# Editing a nanobody against a DUF465 protein

The target is a DUF465 domain-containing protein from unclassified Deltaproteobacteria.

Target sequence: MEQRDLELIEKYGKDDLKLRKLYDEHLDLERQLESYFEKSYLTPQDQLERARLKKMKLKGRDEIEIILSKYRKVEGCRSITPAKQNDRL

Starting nanobody, numbered sequentially along the chain: QVQLVESGGGLVQAGGSLRLSCAASGASIGIYTMTWFRQAPGKEREFVAAVSFGGSDITYLPSVKGRFTISRDNAKNTVYLQMSSLKPEDTAVYYCGGSRGFLSDSASGYDYWGQGTQVTVSS

The two are predicted to dock like this:
């Protein structure tokens, strides 16, 4: 994740409980996946579970991105909107 | 995979100052919530200060607010605790901790810890 994404998660995640939960789950999935990196041998069941966790992580990142894109629009709208709307008439 | 090493502890007179350093390796601390905790003999680890992963949330234990300052230098991959107006009750082993999660005042909220540095404040 880029620095700007982390800044948005920090800013809005204090009050947006869905964003906060998705971020916390993302970190938990990363911790679980890291435990498989530390193993010298992965059983077939370990490989299946790792694949499942990777899929869940990708889905969670997509959900976070949807939420962040909405916050990026709110931030940009505050900086642009008053000047453009005044020119309409 | 993140390693944290504290330094800068020592013996100091009451009213004195120390700066603790926490050097990180294995990852950039720029995406981490970084914290200082302390543990006096016979007590549990106590939250001292933290700076959040986004950099905008800085929180202190009320008894150290105004005397201690946490700061982060991402270029040196180092966190500092500037301590001033030190009191005998500040005597403890100071631990640097980190996580990628939201700021917490509980030790269980952090994934990585250093080995600690001793601070002793004499009267």
């Amino acid at each position: 994740m880029e620095q700007r994404d982390l800044e948005l998660i920090e800013k809005y995640g204090k009050d947006d409980l869905k964003l906060r939960k998705l971020y916390d789950e993302h970190l938990d999935l990363e911790r679980q996946l890291e435990s498989y990196f530390e193993k010298s041998y992965l059983t077939p069941q370990d490989q299946l579970e790792r694949a499942r966790l990777k899929k869940m992580k990708l889905k969670g990142r997509d959900e976070i991105e949807i939420i962040l894109s909405k916050y990026r629009k709110v931030e940009g709208c505050r900086s642009i909107t008053p000047a453009k709307q005044n020119d309409r008439l | 995979q993140v390693q944290l090493v504290e330094s800068g502890g020592g013996l100091v007179q009451a009213g004195g100052s120390l700066r603790l350093s926490c050097a990180a390796s294995g990852a950039s601390i720029g995406i981490y919530t970084m914290t200082w905790f302390r543990q006096a003999p016979g007590k549990e680890r106590e939250f001292v200060a933290a700076v959040s992963f986004g950099g905008s949330d800085i929180t202190y234990l009320p008894s150290v607010k105004g005397r201690f300052t946490i700061s982060r230098d991402n270029a040196k991959n180092t966190v500092y605790l500037q301590m001033s107006s030190l009191k005998p009750e500040d005597t403890a082993v100071y631990y640097c901790g980190g996580s990628r999660g939201f700021l917490s005042d509980s030790a269980s909220g952090y994934d990585y810890w250093g080995q600690g540095t001793q601070v002793t404040v004499s009267s």

Every structure and effect described here comes from a computed prediction of the interface, not from measurement.

## Design 1: positions 52 and 100

The binder's Ser52 hydrogen-bonds to target Glu10, while its Arg100 contacts target Tyr23 and Leu27 and forms a salt bridge with Glu30. What happens on changing Ser52 to Asp and Arg100 to Tyr?

Predicted affinity decreases sharply, and no reliable complex emerges. Asp probably repels Glu10, and Tyr cannot replace the salt bridge, so either edit could be responsible. The starting nanobody remains the parent sequence, the best design so far and the base for further edits.

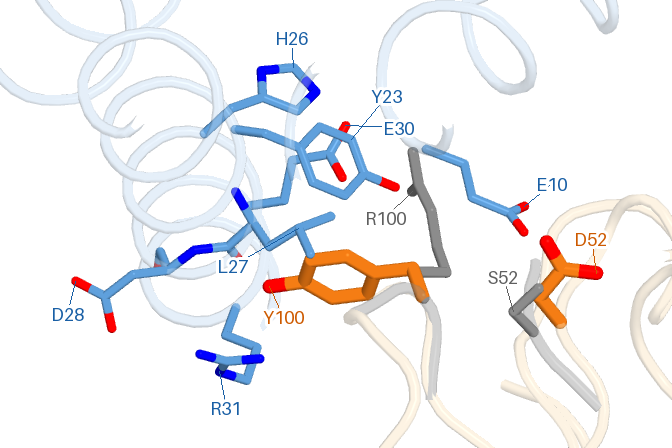
Ser52 to Asp and Arg100 to Tyr, overlaid on the parent's pose, with old side chains gray, new ones orange and target residues, including Glu10, Tyr23, Leu27 and Glu30, blue. Here and below, any dashes link polar atoms that lie close in one sampled model; a bond that most other predictions lack is treated as absent in the text.

## Design 2: positions 56 and 57

In the binder's CDR2 loop, Ser56 and Asp57 both make backbone hydrogen bonds to target Glu10, which the serine hydroxyl also engages. How does the loop respond to changing Ser56 to Thr and Asp57 to Ile?

The pair is expected to reduce affinity greatly. The binder cannot be placed with confidence, perhaps because both new side chains branch close to the backbone and distort the loop.

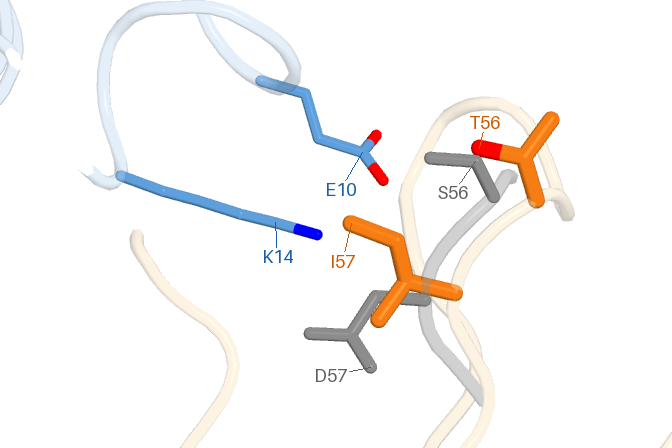
Ser56 to Thr and Asp57 to Ile, overlaid on the parent's pose beside target Glu10 and Lys14.

## Design 3: position 57

Binder Asp57 meets target Glu10 through a backbone hydrogen bond. What if the only edit is Asp57 to Ser?

Predicted affinity is essentially unchanged, and the parent sequence stays. Ser57 keeps that bond and adds hydrogen bonds to target Glu10 and Lys14, but binder Gly54, Gly55 and Ser56 lose their backbone bonds to Glu10. The gains and losses appear to cancel.

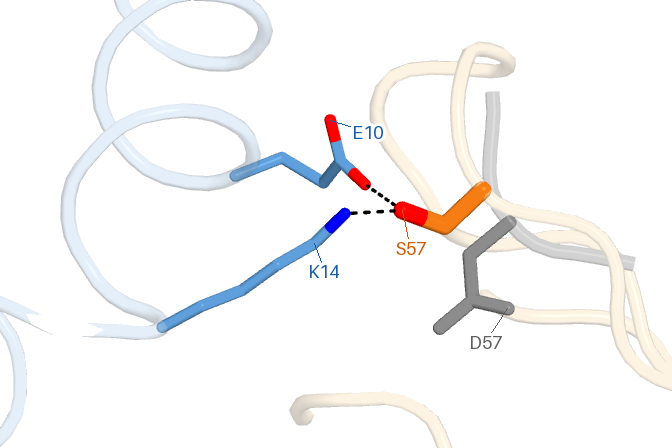
Asp57 to Ser, with target Glu10 and Lys14.

## Design 4: positions 55 and 100

Binder Gly55 offers its backbone to target Glu10, and binder Arg100 pairs with target Glu30. What follows from changing Gly55 to Asn and Arg100 to Asn?

Predicted affinity decreases steeply, leaving the binding geometry uncertain. Asn lacks both the backbone freedom of glycine and the reach and charge of arginine, so each edit may carry a cost.

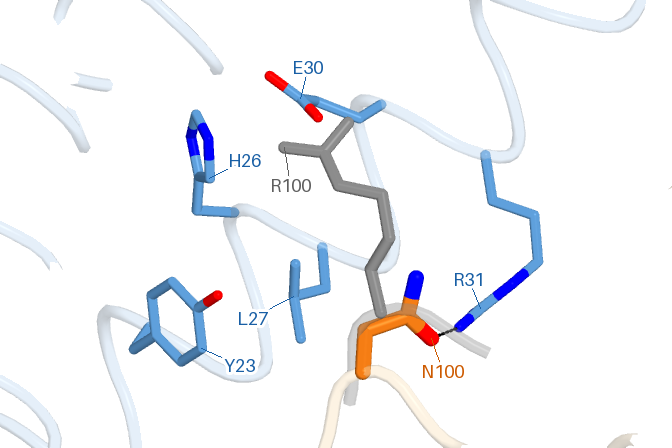
Arg100 to Asn, with target Tyr23, Leu27, Glu30 and Arg31.

## Design 5: positions 53 and 112

Binder Phe53 rests against target Leu6, Ile9, Glu10 and Tyr23, whereas Tyr112, in the binder's CDR3 loop, has no lasting contact. What do Phe53 to Arg and Tyr112 to Arg do?

They are expected to reduce affinity substantially, and the new contacts cannot be read reliably. Putting a charge into the largely hydrophobic patch around Phe53 is the likelier cause, though an indirect effect from position 112 is possible.

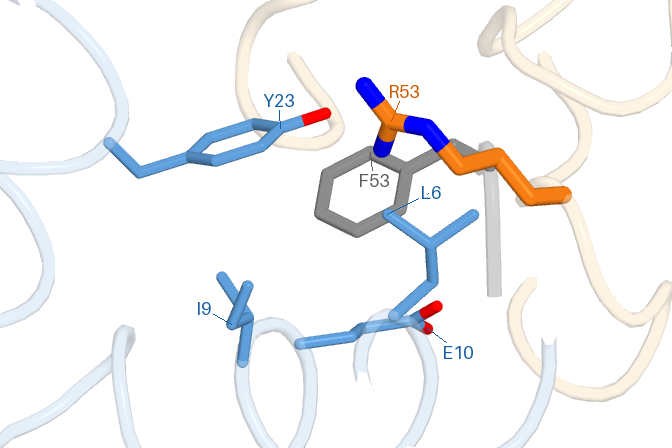
Phe53 to Arg, overlaid on the parent's pose among target Leu6, Ile9, Glu10 and Tyr23.

## Design 6: positions 53 and 111

Binder Phe53 covers that same patch, and binder Asp111 forms a salt bridge with target Arg31. How do Phe53 to Val and Asp111 to Glu fare?

There is a large decrease in predicted affinity, with no convincing placement of the binder. Val is hydrophobic but may be too small to span the patch. Glu keeps the charge, though its extra length could also matter.

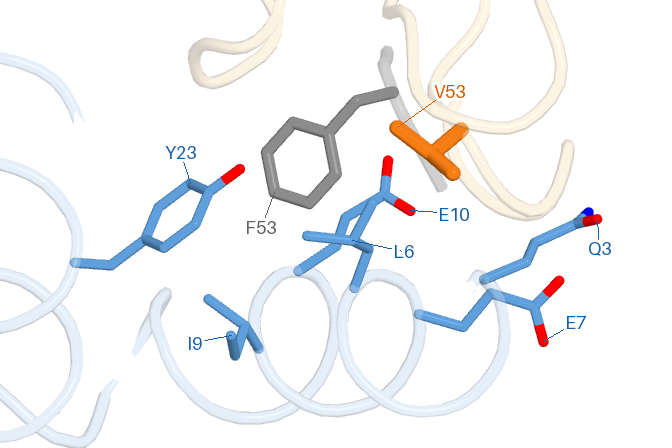
Phe53 to Val, with target residues including Leu6, Ile9 and Tyr23.

## Design 7: positions 54 and 105

Binder Gly54 makes only a backbone hydrogen bond to target Glu10, and binder Asp105 has no consistent partner on the target. What comes of changing Gly54 to Ser and Asp105 to Thr?

Predicted affinity increases, and both edits enter the parent sequence. Ser54 keeps the backbone bond, adds a side-chain hydrogen bond to Glu10 and lies against target Glu7 and Glu10. Binder Gly55 and Ser56 lose their backbone bonds, and Phe53 loses contact with target Ile9.

The new hydroxyl plausibly helps. Thr105 makes no stable contact, but removing a negative charge could also suit this acidic site.

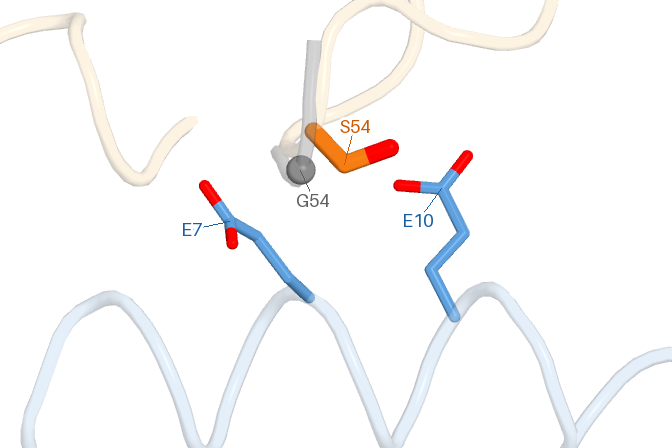
Gly54 to Ser, with target Glu7 and Glu10.

## Design 8: position 54

Binder Ser54 now touches the target's acidic Glu7 and Glu10. What is the effect of Ser54 to Arg?

This edit is expected to enhance affinity and is carried forward. Arg54 lies along the target helix over Gln3, Leu6, Glu7 and Glu10, forming a salt bridge with Glu7. Its backbone bond to Glu10 is joined by others from binder Phe53, Gly55 and Ser56, although binder Phe102 stops touching Glu10. A long, positive side chain seems to reach Glu7 while letting the loop close around Glu10.

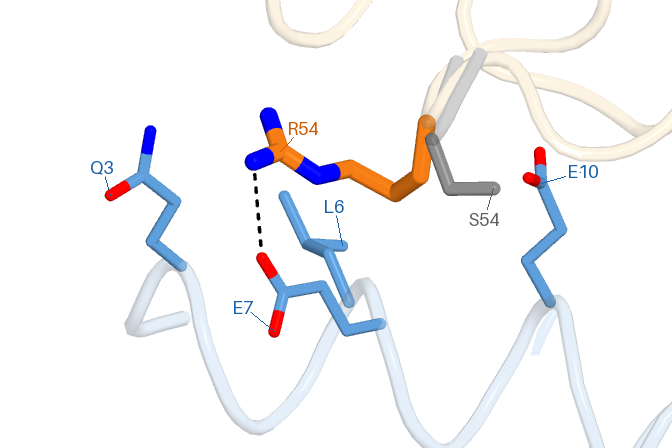
Ser54 to Arg, with target Gln3, Leu6, Glu7 and Glu10.

## Design 9: positions 32 and 101

Tyr32, in the binder's CDR1 loop, makes no sustained contact, and binder Gly101 only grazes target Tyr23 and Leu27. Where do Tyr32 to Phe and Gly101 to Arg lead?

Predicted affinity increases, making this the new parent sequence. Arg101 forms salt bridges with target Asp24 and Asp28 and leans on Leu27, despite the like charge of target Arg31 nearby. Binder Arg54 gains a hydrogen bond to target Gln3, and binder Phe102 now touches target Glu10 and Lys14. Since Phe32 has no steady partner, the salt bridges are the likelier explanation, though the edits are not tested separately.

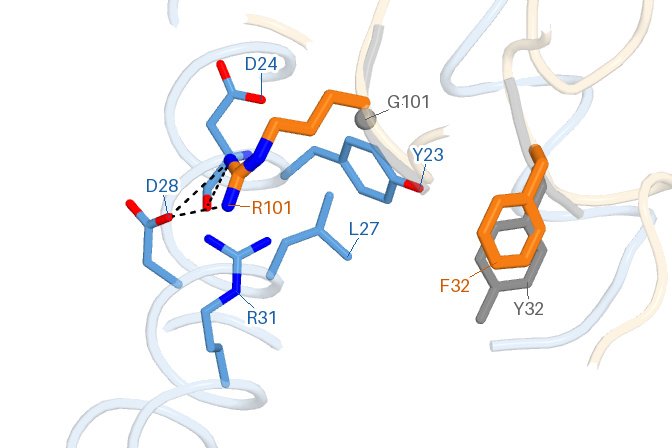
Gly101 to Arg and Tyr32 to Phe, with target Asp24, Leu27, Asp28 and Arg31.

## Design 10: positions 55 and 101

Binder Gly55 bonds to target Glu10, and binder Arg101 bridges target Asp24 and Asp28. What happens with Gly55 to Lys and Arg101 to Tyr?

Predicted affinity decreases greatly, and the modelled complex is unreliable. Tyr cannot balance the aspartates' charge, and Lys, although positive, may not suit the turn that glycine makes.

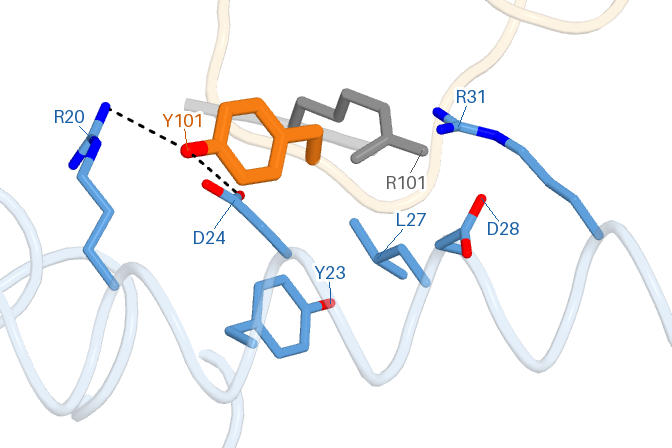
Arg101 to Tyr, with target residues including Asp24, Leu27 and Asp28.

## Design 11: positions 54 and 101

Binder Arg54 pairs with target Glu7, and binder Arg101 with target Asp24 and Asp28. What if both revert, Arg54 to Gly and Arg101 to Gly?

The reversal is expected to reduce affinity markedly. Gly54 keeps only its backbone bond to target Glu10, and Gly101 merely brushes target Tyr23 and Leu27. Binder Phe32 and Thr105 are still present, so the arginines matter as a pair, probably through both charge and packing.

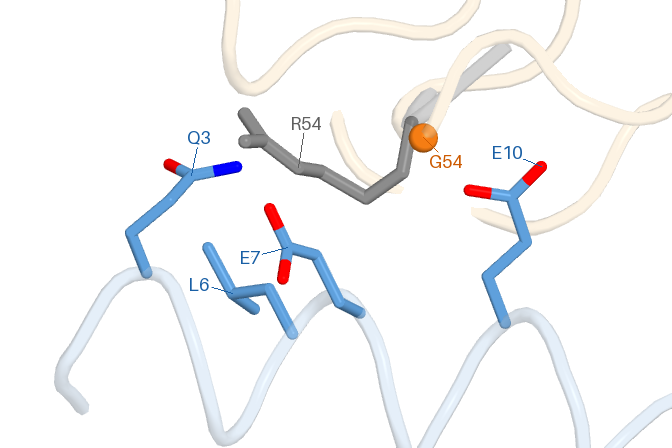
Arg54 to Gly, with target Gln3, Leu6, Glu7 and Glu10.

## Design 12: position 54

Binder Arg54 stretches across target Gln3, Leu6, Glu7 and Glu10. How does another large side chain compare, in Arg54 to Trp?

Predicted affinity decreases sharply, and the binder finds no dependable position. Size alone is evidently insufficient: the rigid, neutral ring cannot form a salt bridge with Glu7 and may crowd the helix.

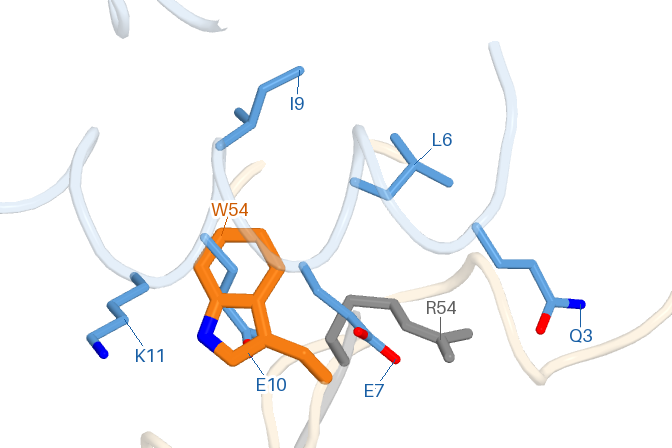
Arg54 to Trp, overlaid on the parent's pose near target Gln3, Leu6, Glu7 and Glu10.

## Design 13: positions 102 and 111

Binder Phe102 sits among target Ile9, Glu10, Gly13, Lys14, Arg20 and Tyr23, while binder Asp111 pairs with target Arg31. What do Phe102 to Gln and Asp111 to Leu bring?

They are expected to reduce affinity severely, with no trustworthy arrangement of the two chains. Polar Gln probably fills the ring's space poorly, and Leu cannot make a salt bridge. The share of each is unknown.

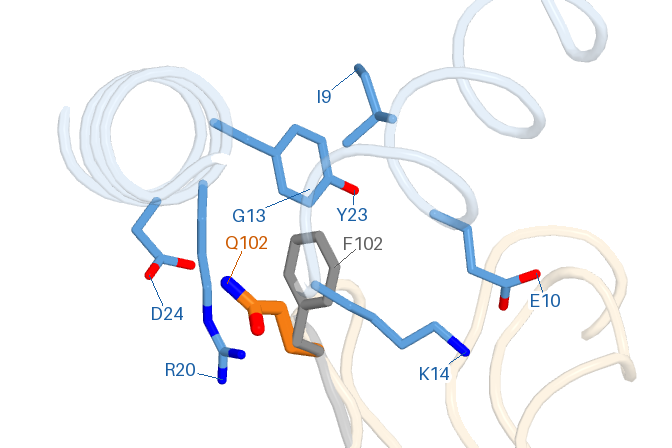
Phe102 to Gln, overlaid on the parent's pose near target Ile9, Gly13, Arg20 and Tyr23.

## Design 14: positions 56 and 57

Binder Ser56 hydrogen-bonds to target Glu10, and binder Asp57 now only skims target Lys14. How does the design respond to Ser56 to Tyr and Asp57 to Phe?

A large decrease in predicted affinity follows, and the interface is left undefined. Neighboring aromatic rings may be hard to accommodate against this charged stretch of the target.

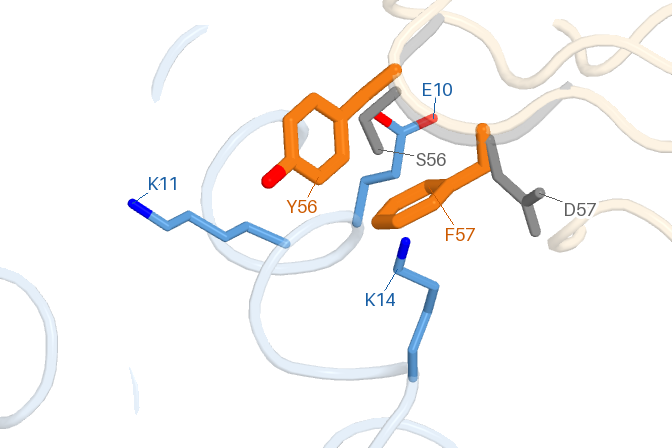
Ser56 to Tyr and Asp57 to Phe, overlaid on the parent's pose beside target Glu10, Lys11 and Lys14.

## Design 15: position 55

Binder Gly55 contacts target Glu10 through its backbone. What does Gly55 to Ser do by itself?

Predicted affinity decreases greatly. The backbone bond survives, and the only contact lost is the hydrogen bond from binder Arg54 to target Gln3, which hardly explains so large an effect. The turn may need backbone angles that favor glycine, an idea that also fits the designs carrying Asn and Lys here.

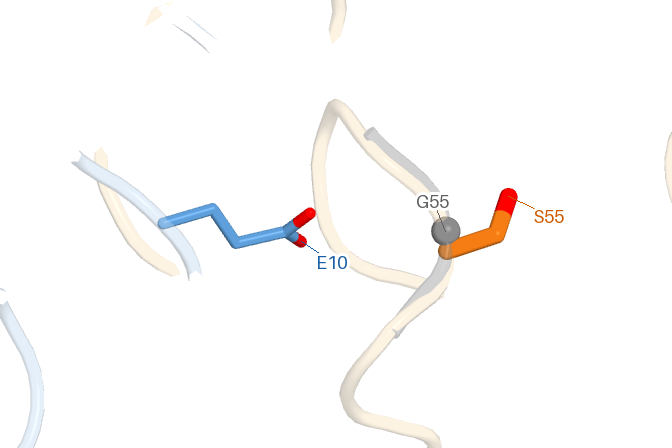
Gly55 to Ser, with target Glu10.

## Design 16: positions 52 and 53

Binder Ser52 hydrogen-bonds to target Glu10, and binder Phe53 touches target Leu6, Glu10 and Tyr23. What results from Ser52 to Met and Phe53 to Leu?

Together they are expected to reduce affinity strongly, and where the binder sits becomes unclear. Met replaces a small hydrogen-bond donor with bulk, while Leu offers less surface than the ring. Either could unsettle the loop.

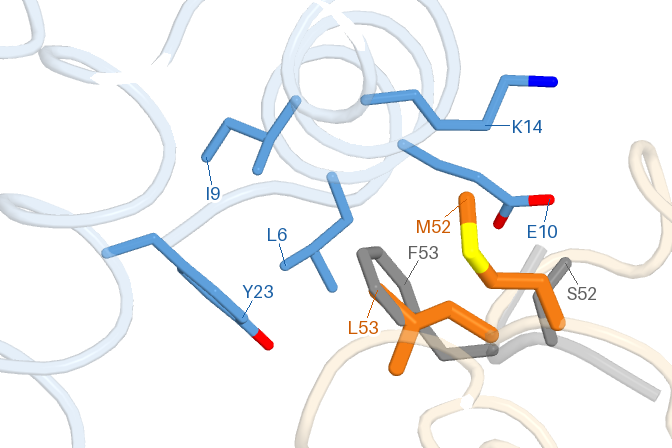
Phe53 to Leu and Ser52 to Met, with target Leu6, Ile9, Glu10 and Tyr23.

## Design 17: positions 56 and 99

Binder Ser56 holds target Glu10 through both backbone and hydroxyl, whereas binder Ser99 has no regular contact. What happens on changing Ser56 to Arg and Ser99 to Thr?

Predicted affinity increases, and the parent sequence takes both edits. Arg56 keeps the backbone bond and lies against target Glu10 and Lys11, despite sharing the lysine's charge. Binder Asp57 gains a salt bridge with target Lys14, and binder Phe53 regains target Ile9. These gains may outweigh the lost hydroxyl, although Thr99, without a lasting contact of its own, could help indirectly.

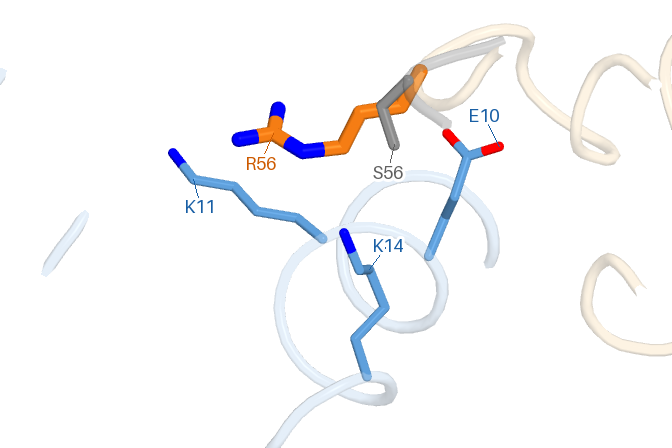
Ser56 to Arg, with target Glu10, Lys11 and Lys14.

## Design 18: positions 52 and 56

Binder Ser52 bonds to target Glu10, and binder Arg56 rests on target Glu10 and Lys11. What is the effect of Ser52 to Gly with Arg56 to Ser?

The pair is expected to reduce affinity. Ser56 recovers its hydroxyl bond, but Gly52 scarcely reaches Glu10, and binder Asp57 loses its salt bridge with target Lys14. Both losses plausibly contribute.

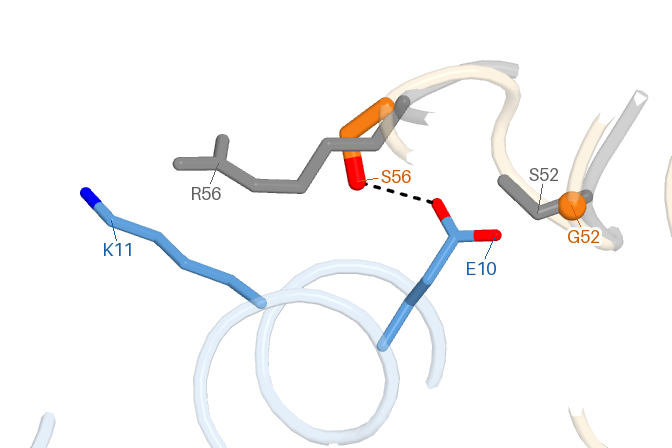
Arg56 to Ser and Ser52 to Gly, with target Glu10 and Lys11.

## Design 19: positions 102 and 111

Binder Phe102 lies between target residues including Ile9, Lys14 and Tyr23, and binder Asp111 pairs with target Arg31. How do Phe102 to Leu and Asp111 to Gly fare?

Predicted affinity decreases. Leu102 still touches target Glu10, Gly13 and Arg20 but misses Ile9, Lys14 and Tyr23, and Gly111 has no stable contact. Farther away, binder Ile31 and Phe53 lose target Leu6 and Ile9 respectively, and binder Arg54 loses its salt bridge. Leu seems only a partial substitute for the ring, though the missing Asp111 may matter too.

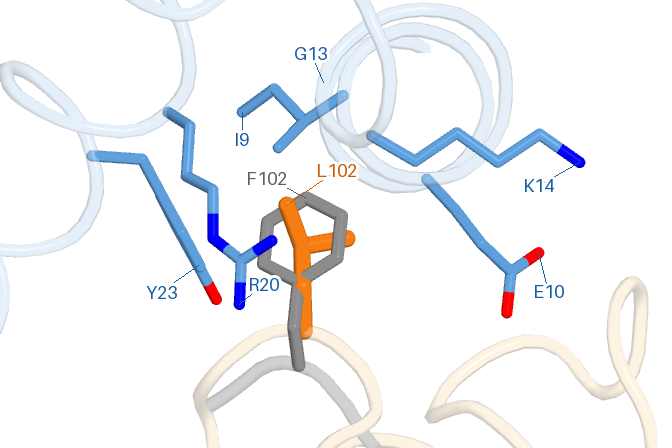
Phe102 to Leu, with target Ile9, Glu10, Gly13, Lys14, Arg20 and Tyr23.

## What the target wants from a binder

Design 17 is the best overall, with predicted affinity far above that of the starting nanobody. It carries Tyr32 to Phe, Gly54 to Arg, Ser56 to Arg, Ser99 to Thr, Gly101 to Arg and Asp105 to Thr.

Its sequence is: QVQLVESGGGLVQAGGSLRLSCAASGASIGIFTMTWFRQAPGKEREFVAAVSFRGRDITYLPSVKGRFTISRDNAKNTVYLQMSSLKPEDTAVYYCGGTRRFLSTSASGYDYWGQGTQVTVSS

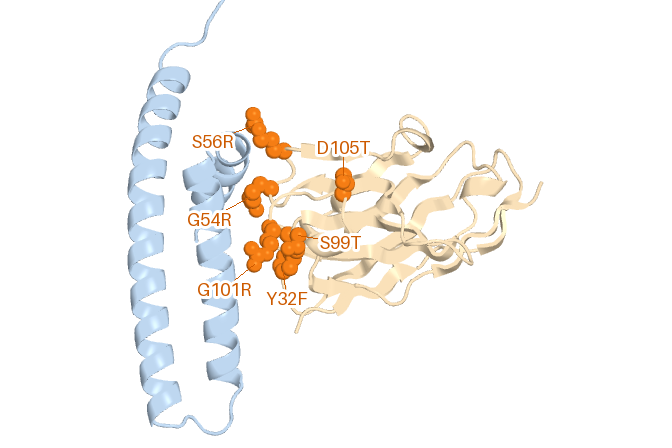
The whole final complex, with the target pale blue, the binder pale orange and side chains that differ from the start as orange spheres.

The predictions favor a CDR2 loop that surrounds target Glu10 with hydrogen bonds, using a small hydroxyl at binder position 52, the backbone of positions 53 to 56, and glycine at 55. Position 56 accepts Ser or Arg, with Arg in the best design, and position 57 accepts a small polar residue such as Asp or Ser.

They also favor aromatic rings at binder positions 53 and 102, against the patch around target Ile9 and Tyr23, flanked by complementary charges. Binder Arg54 pairs with target Glu7, binder Arg101 with target Asp24 and Asp28, binder Arg100 with target Glu30, and binder Asp111 with target Arg31.

The clearest things to avoid, from single edits, are Trp at 54 and even a side chain as small as Ser at 55. Paired edits, which assign blame less surely, also argue against replacing Ser52, Phe53 or Phe102, removing those salt bridges, or putting a bulky hydrophobic residue at 57.